Target, a bacterial TlpA family protein disulfide reductase: MRPMKKILALALVTFALSGTPAQKRSSLFQLPALDGRTVDLTRYRGQVVVLSFGATWCPPCREELPVLQRVADQYAGRPVAFFWVSIDDPEVSNDQLRQFVSRLGVRLPVLRDPEARILQEFKTEGVPALLILDRQGAPIGPPHVGFADPESYVNELTKTLEAMLKP

Starting nanobody, numbered sequentially along the chain: EVQLAESGGGLVEPGGSLRLSCAASGRTSNVIIYGWGRQAPGKQRELVATIRLDGNTYYVDSVKGRFTISRDNAKNTVYLQMNSLKPEDTAVYYCNAHYPYNPGAYLISWGQGTQVTVSS

Backbone model:
């Protein structure tokens, strides 16, 4: 006779081994900050989260960052959090990343994802890339790749943020 | 675009060696960084090594002194020489490349991976 405990244990193991889609995404959105702390981006519920992915070796990423900072300044005090996510390998030190953004006049929090795991999850094959999470922590679409024109960039990002912030 | 194909994985005993190859095809002349990452079962993918256009390399601490990344520009091939292999090195190994696409973007290409298994 098979005890009910074995059946329950097998069912519990099956659920634990499967994991949930939300739990798998949560681990992807835990990124180290430059001060050594881990930032969990799923804990920004109630805020729209804007993630810009880039690298120090990427000229269009360098051109995007001051424009992104301008948008972030326009949203100061509103429920929107902005982050820059570097995909630079760790040979680029945290101090080098600080200097890089500082020389551009950028004050956004900087996070690291050297394997570009988030972009890979969304099958996104380029930088600069912009990923937006809604107030429930869900992505509103695939990341947008590229930076061509500051005015278009500001207009499209602002339009998106205003739509997401409407009651 | 750049396409990447890994080879050279297999089963090896602890202390053994393997050489992984990553054959690059397409517009490879503009690649500025090649790299290797790995993903063990149940773990997140981690960076292993990179090689830049200027020849500078990076290695994660767990492989320093045991692994060597190199490139052969004539063959458009990147290598990962893995010596003194440990069971902890068991993973699928992925090659990647970073290169310009247009004035507004850089692309990241990944290979499909090659399995390395280190066991007695």
């Amino acid at each position: 006779m098979r005890p009910m405990k074995k059946i329950l244990a097998l069912a519990l193991v099956t659920f634990a081994l499967s994991g949930t889609p939300a739990q798998k995404r949560s681990s992807l959105f835990q990124l180290p900050a430059l001060d050594g702390r881990t930032v969990d981006l799923t804990r920004y519920r109630g805020q729209v989260v804007v993630l810009s992915f880039g690298a120090t070796w990427c000229p269009p990423c360098r051109e995007e960052l001051p424009v992104l900072q301008r948008v972030a300044d326009q949203y100061a005090g509103r429920p929107v959090a902005f982050f820059w996510v570097s995909i630079d390998d760790p040979e680029v030190s945290n101090d080098q990343l600080r200097q890089f953004v500082s020389r551009l006049g950028v004050r956004l929090p900087v996070l690291r994802d050297p394997e570009a795991r988030i972009l890979q999850e969304f099958k996104t094959e380029g930088v600069p890339a912009l990923l937006i999470l809604d107030r429930q922590g869900a992505p509103i679409g695939p990341p947008h790749v590229g930076f061509a024109d500051p005015e278009s960039y500001v207009n499209e990002l602002t339009k998106t943020l205003e739509a997401m912030l409407k009651p | 675009e750049v396409q990447l194909a890994e080879s050279g994985g297999g089963l090896v005993e602890p202390g053994g060696s393997l050489r992984l190859s990553c054959a690059a095809s397409g517009r490879t002349s503009n690649v500025i960084i090649y790299g290797w990452g790995r993903q063990a079962p149940g773990k997140q993918r981690e960076l292993v090594a990179t090689i830049r256009l200027d020849g500078n390399t990076y290695y994660v601490d767990s492989v320093k002194g045991r692994f060597t990344i190199s490139r052969d520009n004539a063959k458009n091939t990147v290598y990962l020489q893995m010596n003194s292999l440990k069971p902890e090195d068991t993973a699928v190994y992925y090659c990647n490349a970073h290169y310009p696409y247009n004035p507004g973007a850089y692309l990241i290409s990944w290979g499909q991976g090659t399995q390395v298994t280190v066991s007695s």

All structures and binding outcomes here are computational predictions, not laboratory measurements.

## Variant 1: position 105

Swapping alanine 105 to valine in the binder's CDR3 is computed to be favorable. Alanine only grazes target Val145 and its surroundings, whereas valine packs against Val145, probably adding hydrophobic contact. Although binder Leu47 stops packing on target Asp89, this variant becomes the baseline.

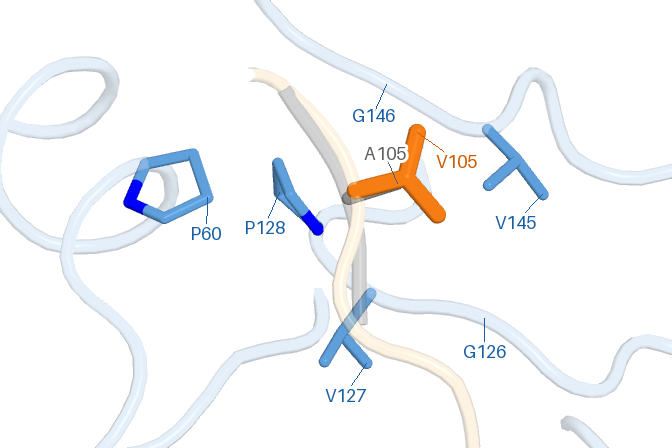
Alanine 105 (gray, old) to valine (orange, new), with target residues in blue, including Pro60, Val127 and Val145. Here and below, any dashes link polar atoms that lie close in one sampled model; the description keeps to bonds found in a majority of the models.

## Variant 2: position 58

Changing tyrosine 58 to tryptophan in CDR2 leaves predicted binding about level. Both rings lie against target Pro90 and Glu91. Tryptophan gives up tyrosine's contact with Asp89, while binder Ile108 gains one with target Ile87. The baseline stays.

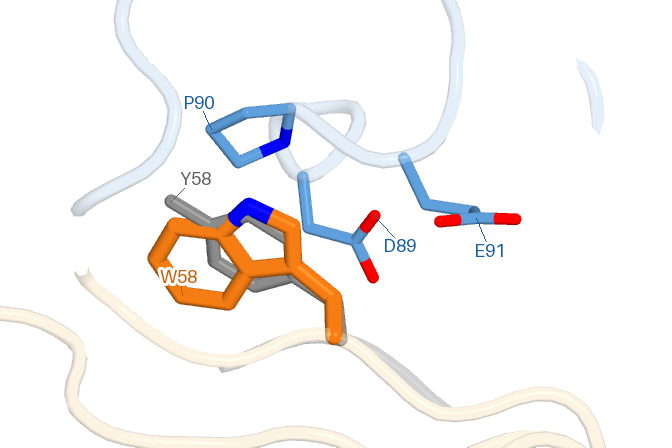
Tyrosine 58 to tryptophan, beside target Asp89, Pro90 and Glu91.

## Variant 3: position 56

With asparagine 56 to arginine in CDR2, the design outperforms the baseline in silico. Asparagine has no stable contact with the target, but the long, positively charged arginine forms a salt bridge with Glu91. That charge pairing likely explains the gain, and the swap is kept.

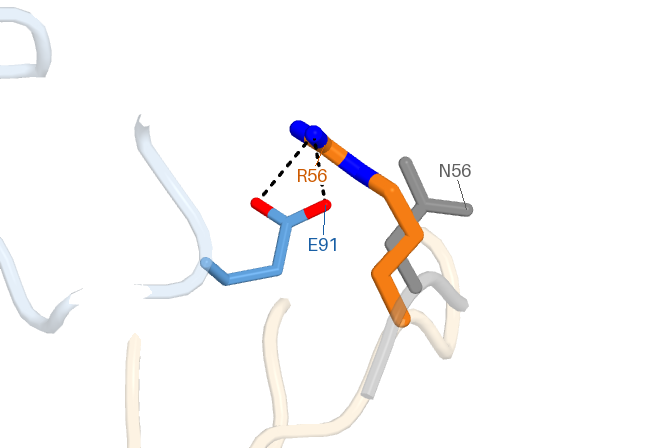
Asparagine 56 to arginine, with target Glu91.

## Variant 4: position 58

Tyrosine 58 to tryptophan, now alongside Arg56, is again computed to be neutral. As before, the larger ring keeps target Pro90 and Glu91 and lets go of Asp89. The baseline retains tyrosine.

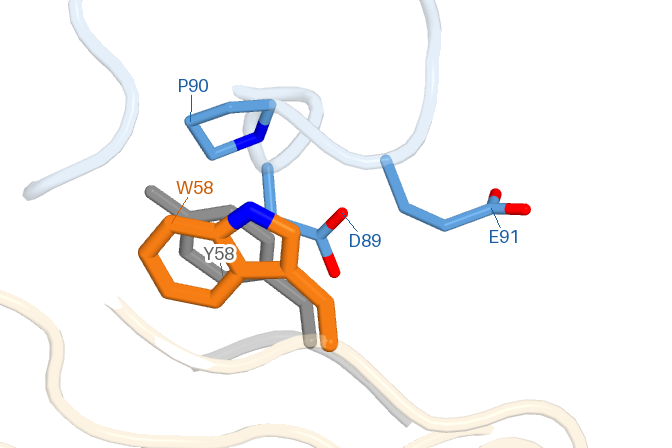
Tyrosine 58 to tryptophan, shown with target Asp89, Pro90 and Glu91.

## Variant 5: position 106

Tyrosine 106 to histidine in CDR3 gives a poorer predicted binder. Either residue packs against target Trp57, Cys58, Pro59 and Pro60 and makes a backbone hydrogen bond with Val127, so lost contacts do not explain the result. The smaller, more polar ring may suit this largely nonpolar patch less well. Tyrosine stays.

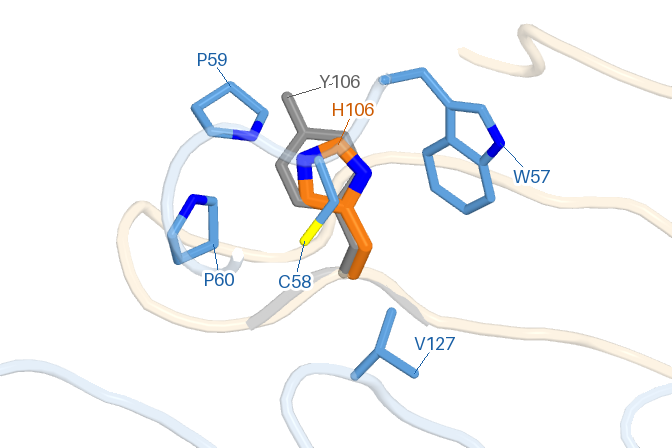
Tyrosine 106 to histidine, among target Trp57, Cys58, Pro59, Pro60 and Val127.

## Variant 6: position 58

The swap of tyrosine 58 to asparagine is computed to be strongly unfavorable and is dropped. Asparagine still touches target Glu91 but leaves Asp89 and Pro90, and binder Arg45 loses a backbone hydrogen bond to target Arg117. Since tryptophan gives up Asp89 without penalty, the likelier cost is losing an aromatic face against Pro90.

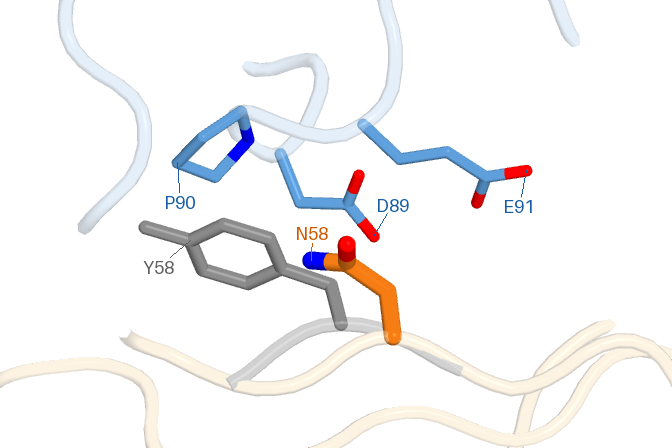
Tyrosine 58 to asparagine, near target Asp89, Pro90 and Glu91.

## Variant 7: position 104

Replacing glycine 104 with asparagine in CDR3 yields a better predicted binder, the new baseline. The backbone hydrogen bond with target Phe147 persists, and the added side chain rests on Phe147 and Ala148. In the binder's framework, Arg45 gains contact with target Glu115, and Trp110 with Gln120. Either extra packing or a less flexible loop could be responsible.

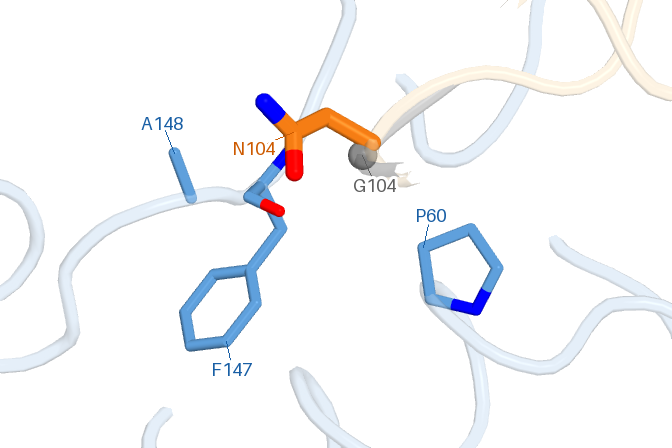
Glycine 104 to asparagine, with target Pro60, Phe147 and Ala148.

## Variant 8: positions 32 and 57

Together, isoleucine 32 to valine in CDR1 and threonine 57 to isoleucine in CDR2 make no clear difference in silico. The shorter valine only brushes target Trp57, where isoleucine packs against it. Binder position 57 goes from marginal contact with target Glu91 to nothing stable. Neither swap is adopted.

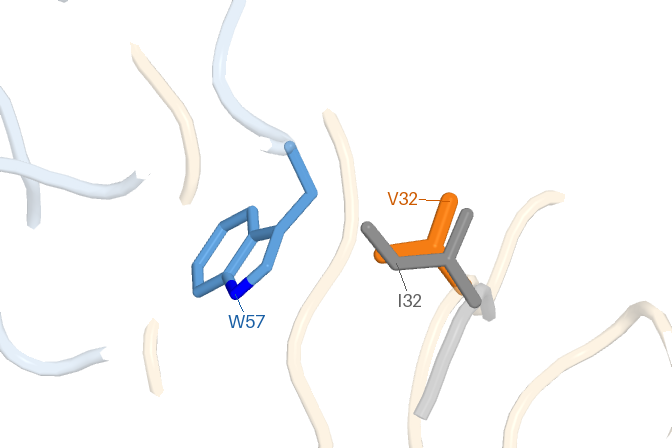
Isoleucine 32 to valine, beside target Trp57.

## Variant 9: position 104

Asparagine 104 to tyrosine performs on a par with the baseline in silico. Tyrosine keeps the backbone bond to target Phe147 and the packing on Phe147 and Ala148. There seems to be room for a ring but no reward for it, and asparagine remains.

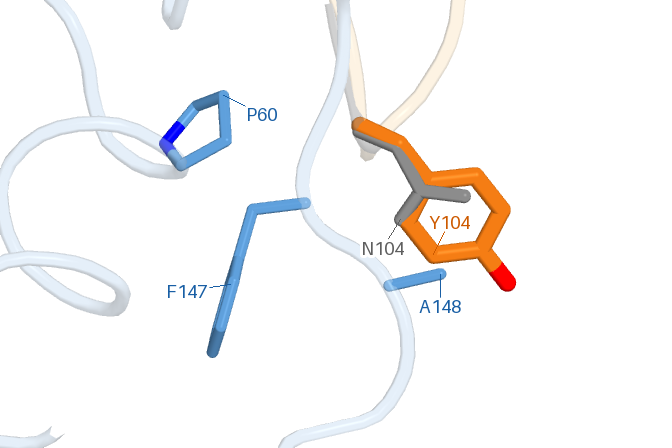
Asparagine 104 to tyrosine, with target Pro60, Phe147 and Ala148.

## Variant 10: position 103

Predicted binding holds steady with proline 103 to valine in CDR3. Both side chains merely skim target Pro60, suggesting a peripheral position. Binder Arg45 loses its packing on target Glu115 at no evident cost. The baseline is unchanged.

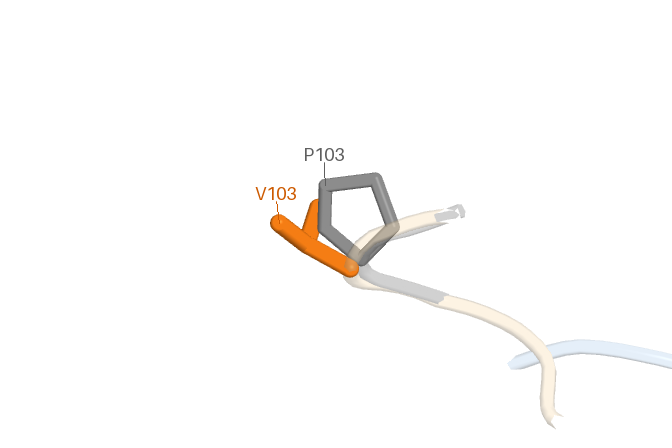
Proline 103 to valine, with no target residue near enough to be drawn.

## Variant 11: position 104

Asparagine 104 to serine is computed to be neutral and is not kept. Serine preserves the backbone bond with target Phe147 and trades asparagine's packing for a side-chain hydrogen bond to the Phe147 backbone. The framework contacts gained in variant 7 disappear, so they seem dispensable. With asparagine, tyrosine and serine all comparable, the benefit may come from replacing flexible glycine at all.

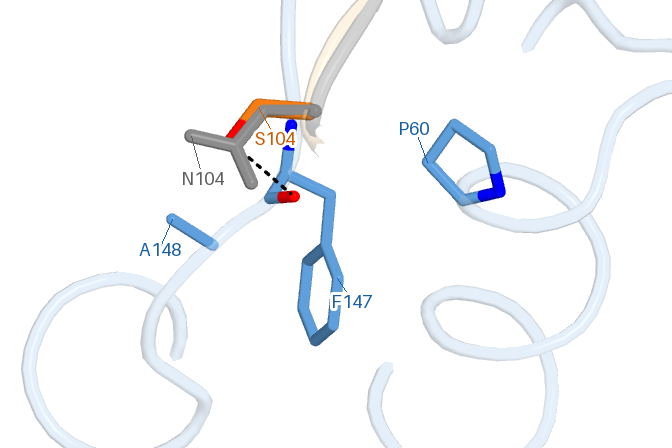
Asparagine 104 to serine, with target Pro60, Phe147 and Ala148.

## Variant 12: position 98

With histidine 98 to leucine in CDR3, the design underperforms badly in silico. Leucine still packs on target Trp57, but the binder shifts on the target. Its Ile33 leaves Trp57, Gln44 leaves Arg117 and Arg45 leaves Glu115, while Val105 gains Gly146. Leucine's shape may fit poorly in the original orientation. The baseline keeps histidine.

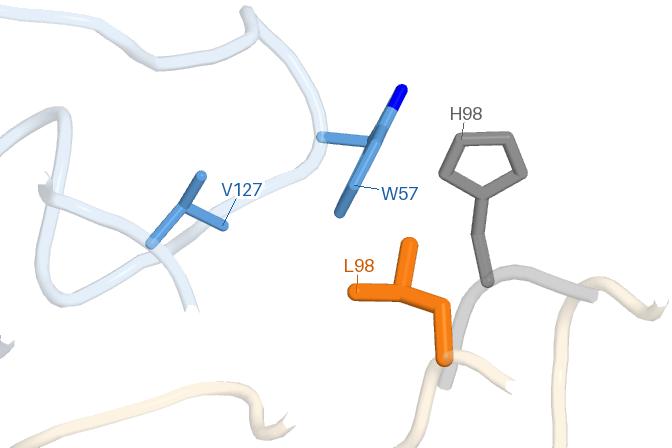
Histidine 98 to leucine, near target Trp57 and Val127.

## Variant 13: positions 58 and 98

Combining tyrosine 58 to tryptophan with histidine 98 to isoleucine is computed to be favorable, and both swaps enter the baseline. Binder Trp58 packs on target Pro90 and Glu91, and Ile98 on target Trp57, just as their predecessors do. Binder Arg45 and Trp110 lose packing, so the contacts offer no explanation for the gain.

Tryptophan alone is neutral on earlier baselines, but isoleucine is never tested alone, so neither can take the credit. The contrast with leucine, an isomer that branches farther from the backbone, suggests that hydrophobicity is not enough at position 98.

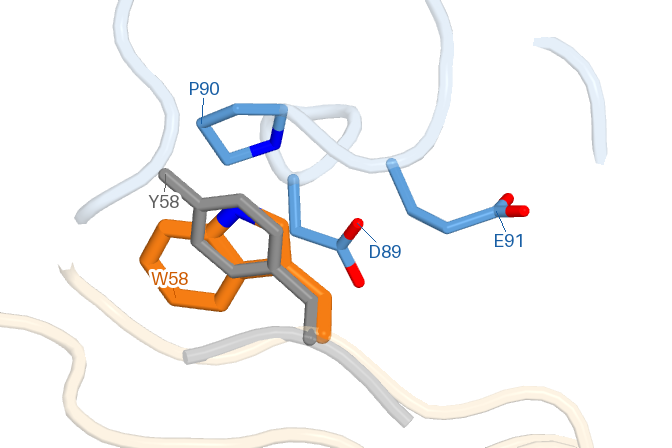
Tyrosine 58 to tryptophan, against target Asp89, Pro90 and Glu91.

## Variant 14: position 33

Isoleucine 33 to leucine in CDR1 produces neither a better nor a poorer predicted binder. Isoleucine packs on target Trp57, whereas leucine only grazes Asp89. Other binder residues around Trp57 may make that contact expendable. Isoleucine stays.

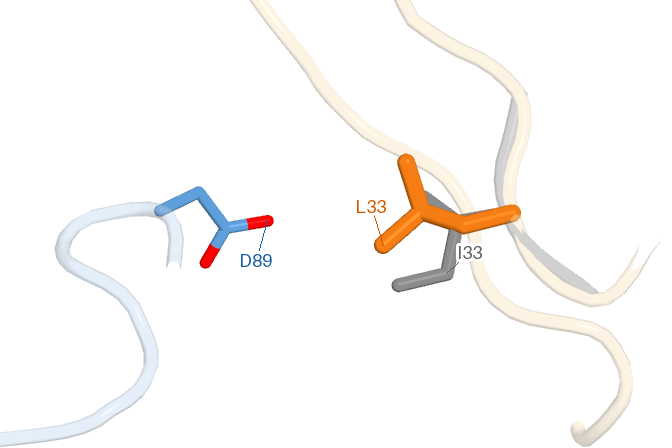
Isoleucine 33 to leucine near target Asp89, with the old binder overlaid on the new pose.

## Variant 15: position 107

Leucine 107 to phenylalanine in CDR3 matches the baseline in silico. The ring keeps leucine's contact with target Glu125 and extends to Gly126. Binder Val105 also gains Gly126, and Ile108 gains Val127. More contact need not mean better predicted binding, and the swap is set aside.

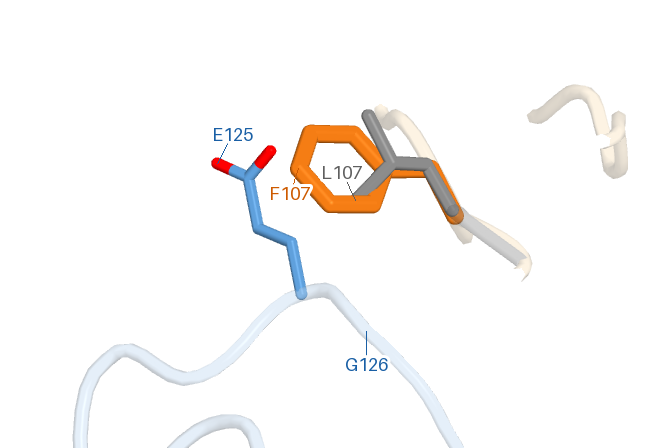
Leucine 107 to phenylalanine, along target Glu125 and Gly126.

## Variant 16: positions 32 and 52

Pairing isoleucine 32 to tyrosine in CDR1 with arginine 52 to threonine in CDR2 makes a far poorer predicted binder. Tyrosine still packs on target Trp57. Short, uncharged threonine, however, loses arginine's salt bridges with Asp89 and Glu91 and has no stable contact. That is a plausible cause, though the swaps are not tested separately. Both are discarded.

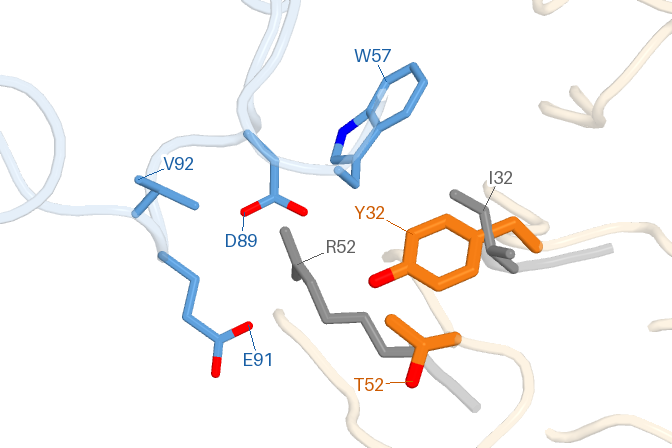
Arginine 52 to threonine and isoleucine 32 to tyrosine, with target Trp57, Asp89, Glu91 and Val92.

## The resulting design

The best design overall is variant 13, carrying Arg56, Trp58, Ile98, Asn104 and Val105. It far outperforms the starting nanobody in silico, and its interface is modelled with confidence.

Final sequence: EVQLAESGGGLVEPGGSLRLSCAASGRTSNVIIYGWGRQAPGKQRELVATIRLDGRTWYVDSVKGRFTISRDNAKNTVYLQMNSLKPEDTAVYYCNAIYPYNPNVYLISWGQGTQVTVSS

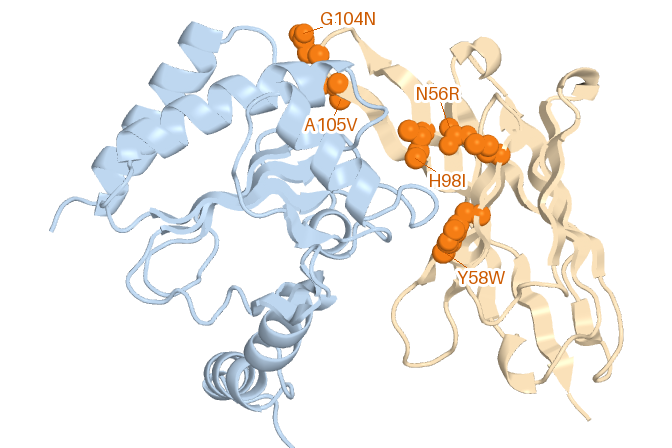
The final complex, with the target pale blue, the binder pale orange and side chains that differ from the start as orange spheres.

## What this target wants

At the target's acidic Asp89–Glu91 loop, the predictions favor arginines at binder positions 52 and 56 and an aromatic ring at 58 to cover Pro90. Binder Thr50 adds a hydrogen bond to Asp89, and the framework meets target Glu115 and Arg117.

Around target Trp57 to Pro60, they favor tyrosine at binder position 106, with isoleucine at 98 when paired with Trp58. CDR3 also makes backbone hydrogen bonds from 104, 106 and 108 to target Phe147, Val127 and Glu125. Here the predictions favor valine over alanine at 105, against Val145, and a residue other than glycine at 104. Positions 33, 103 and 107 tolerate the swaps tried.

The predictions argue against asparagine at 58, leucine at 98, histidine at 106, and threonine at 52 combined with tyrosine at 32.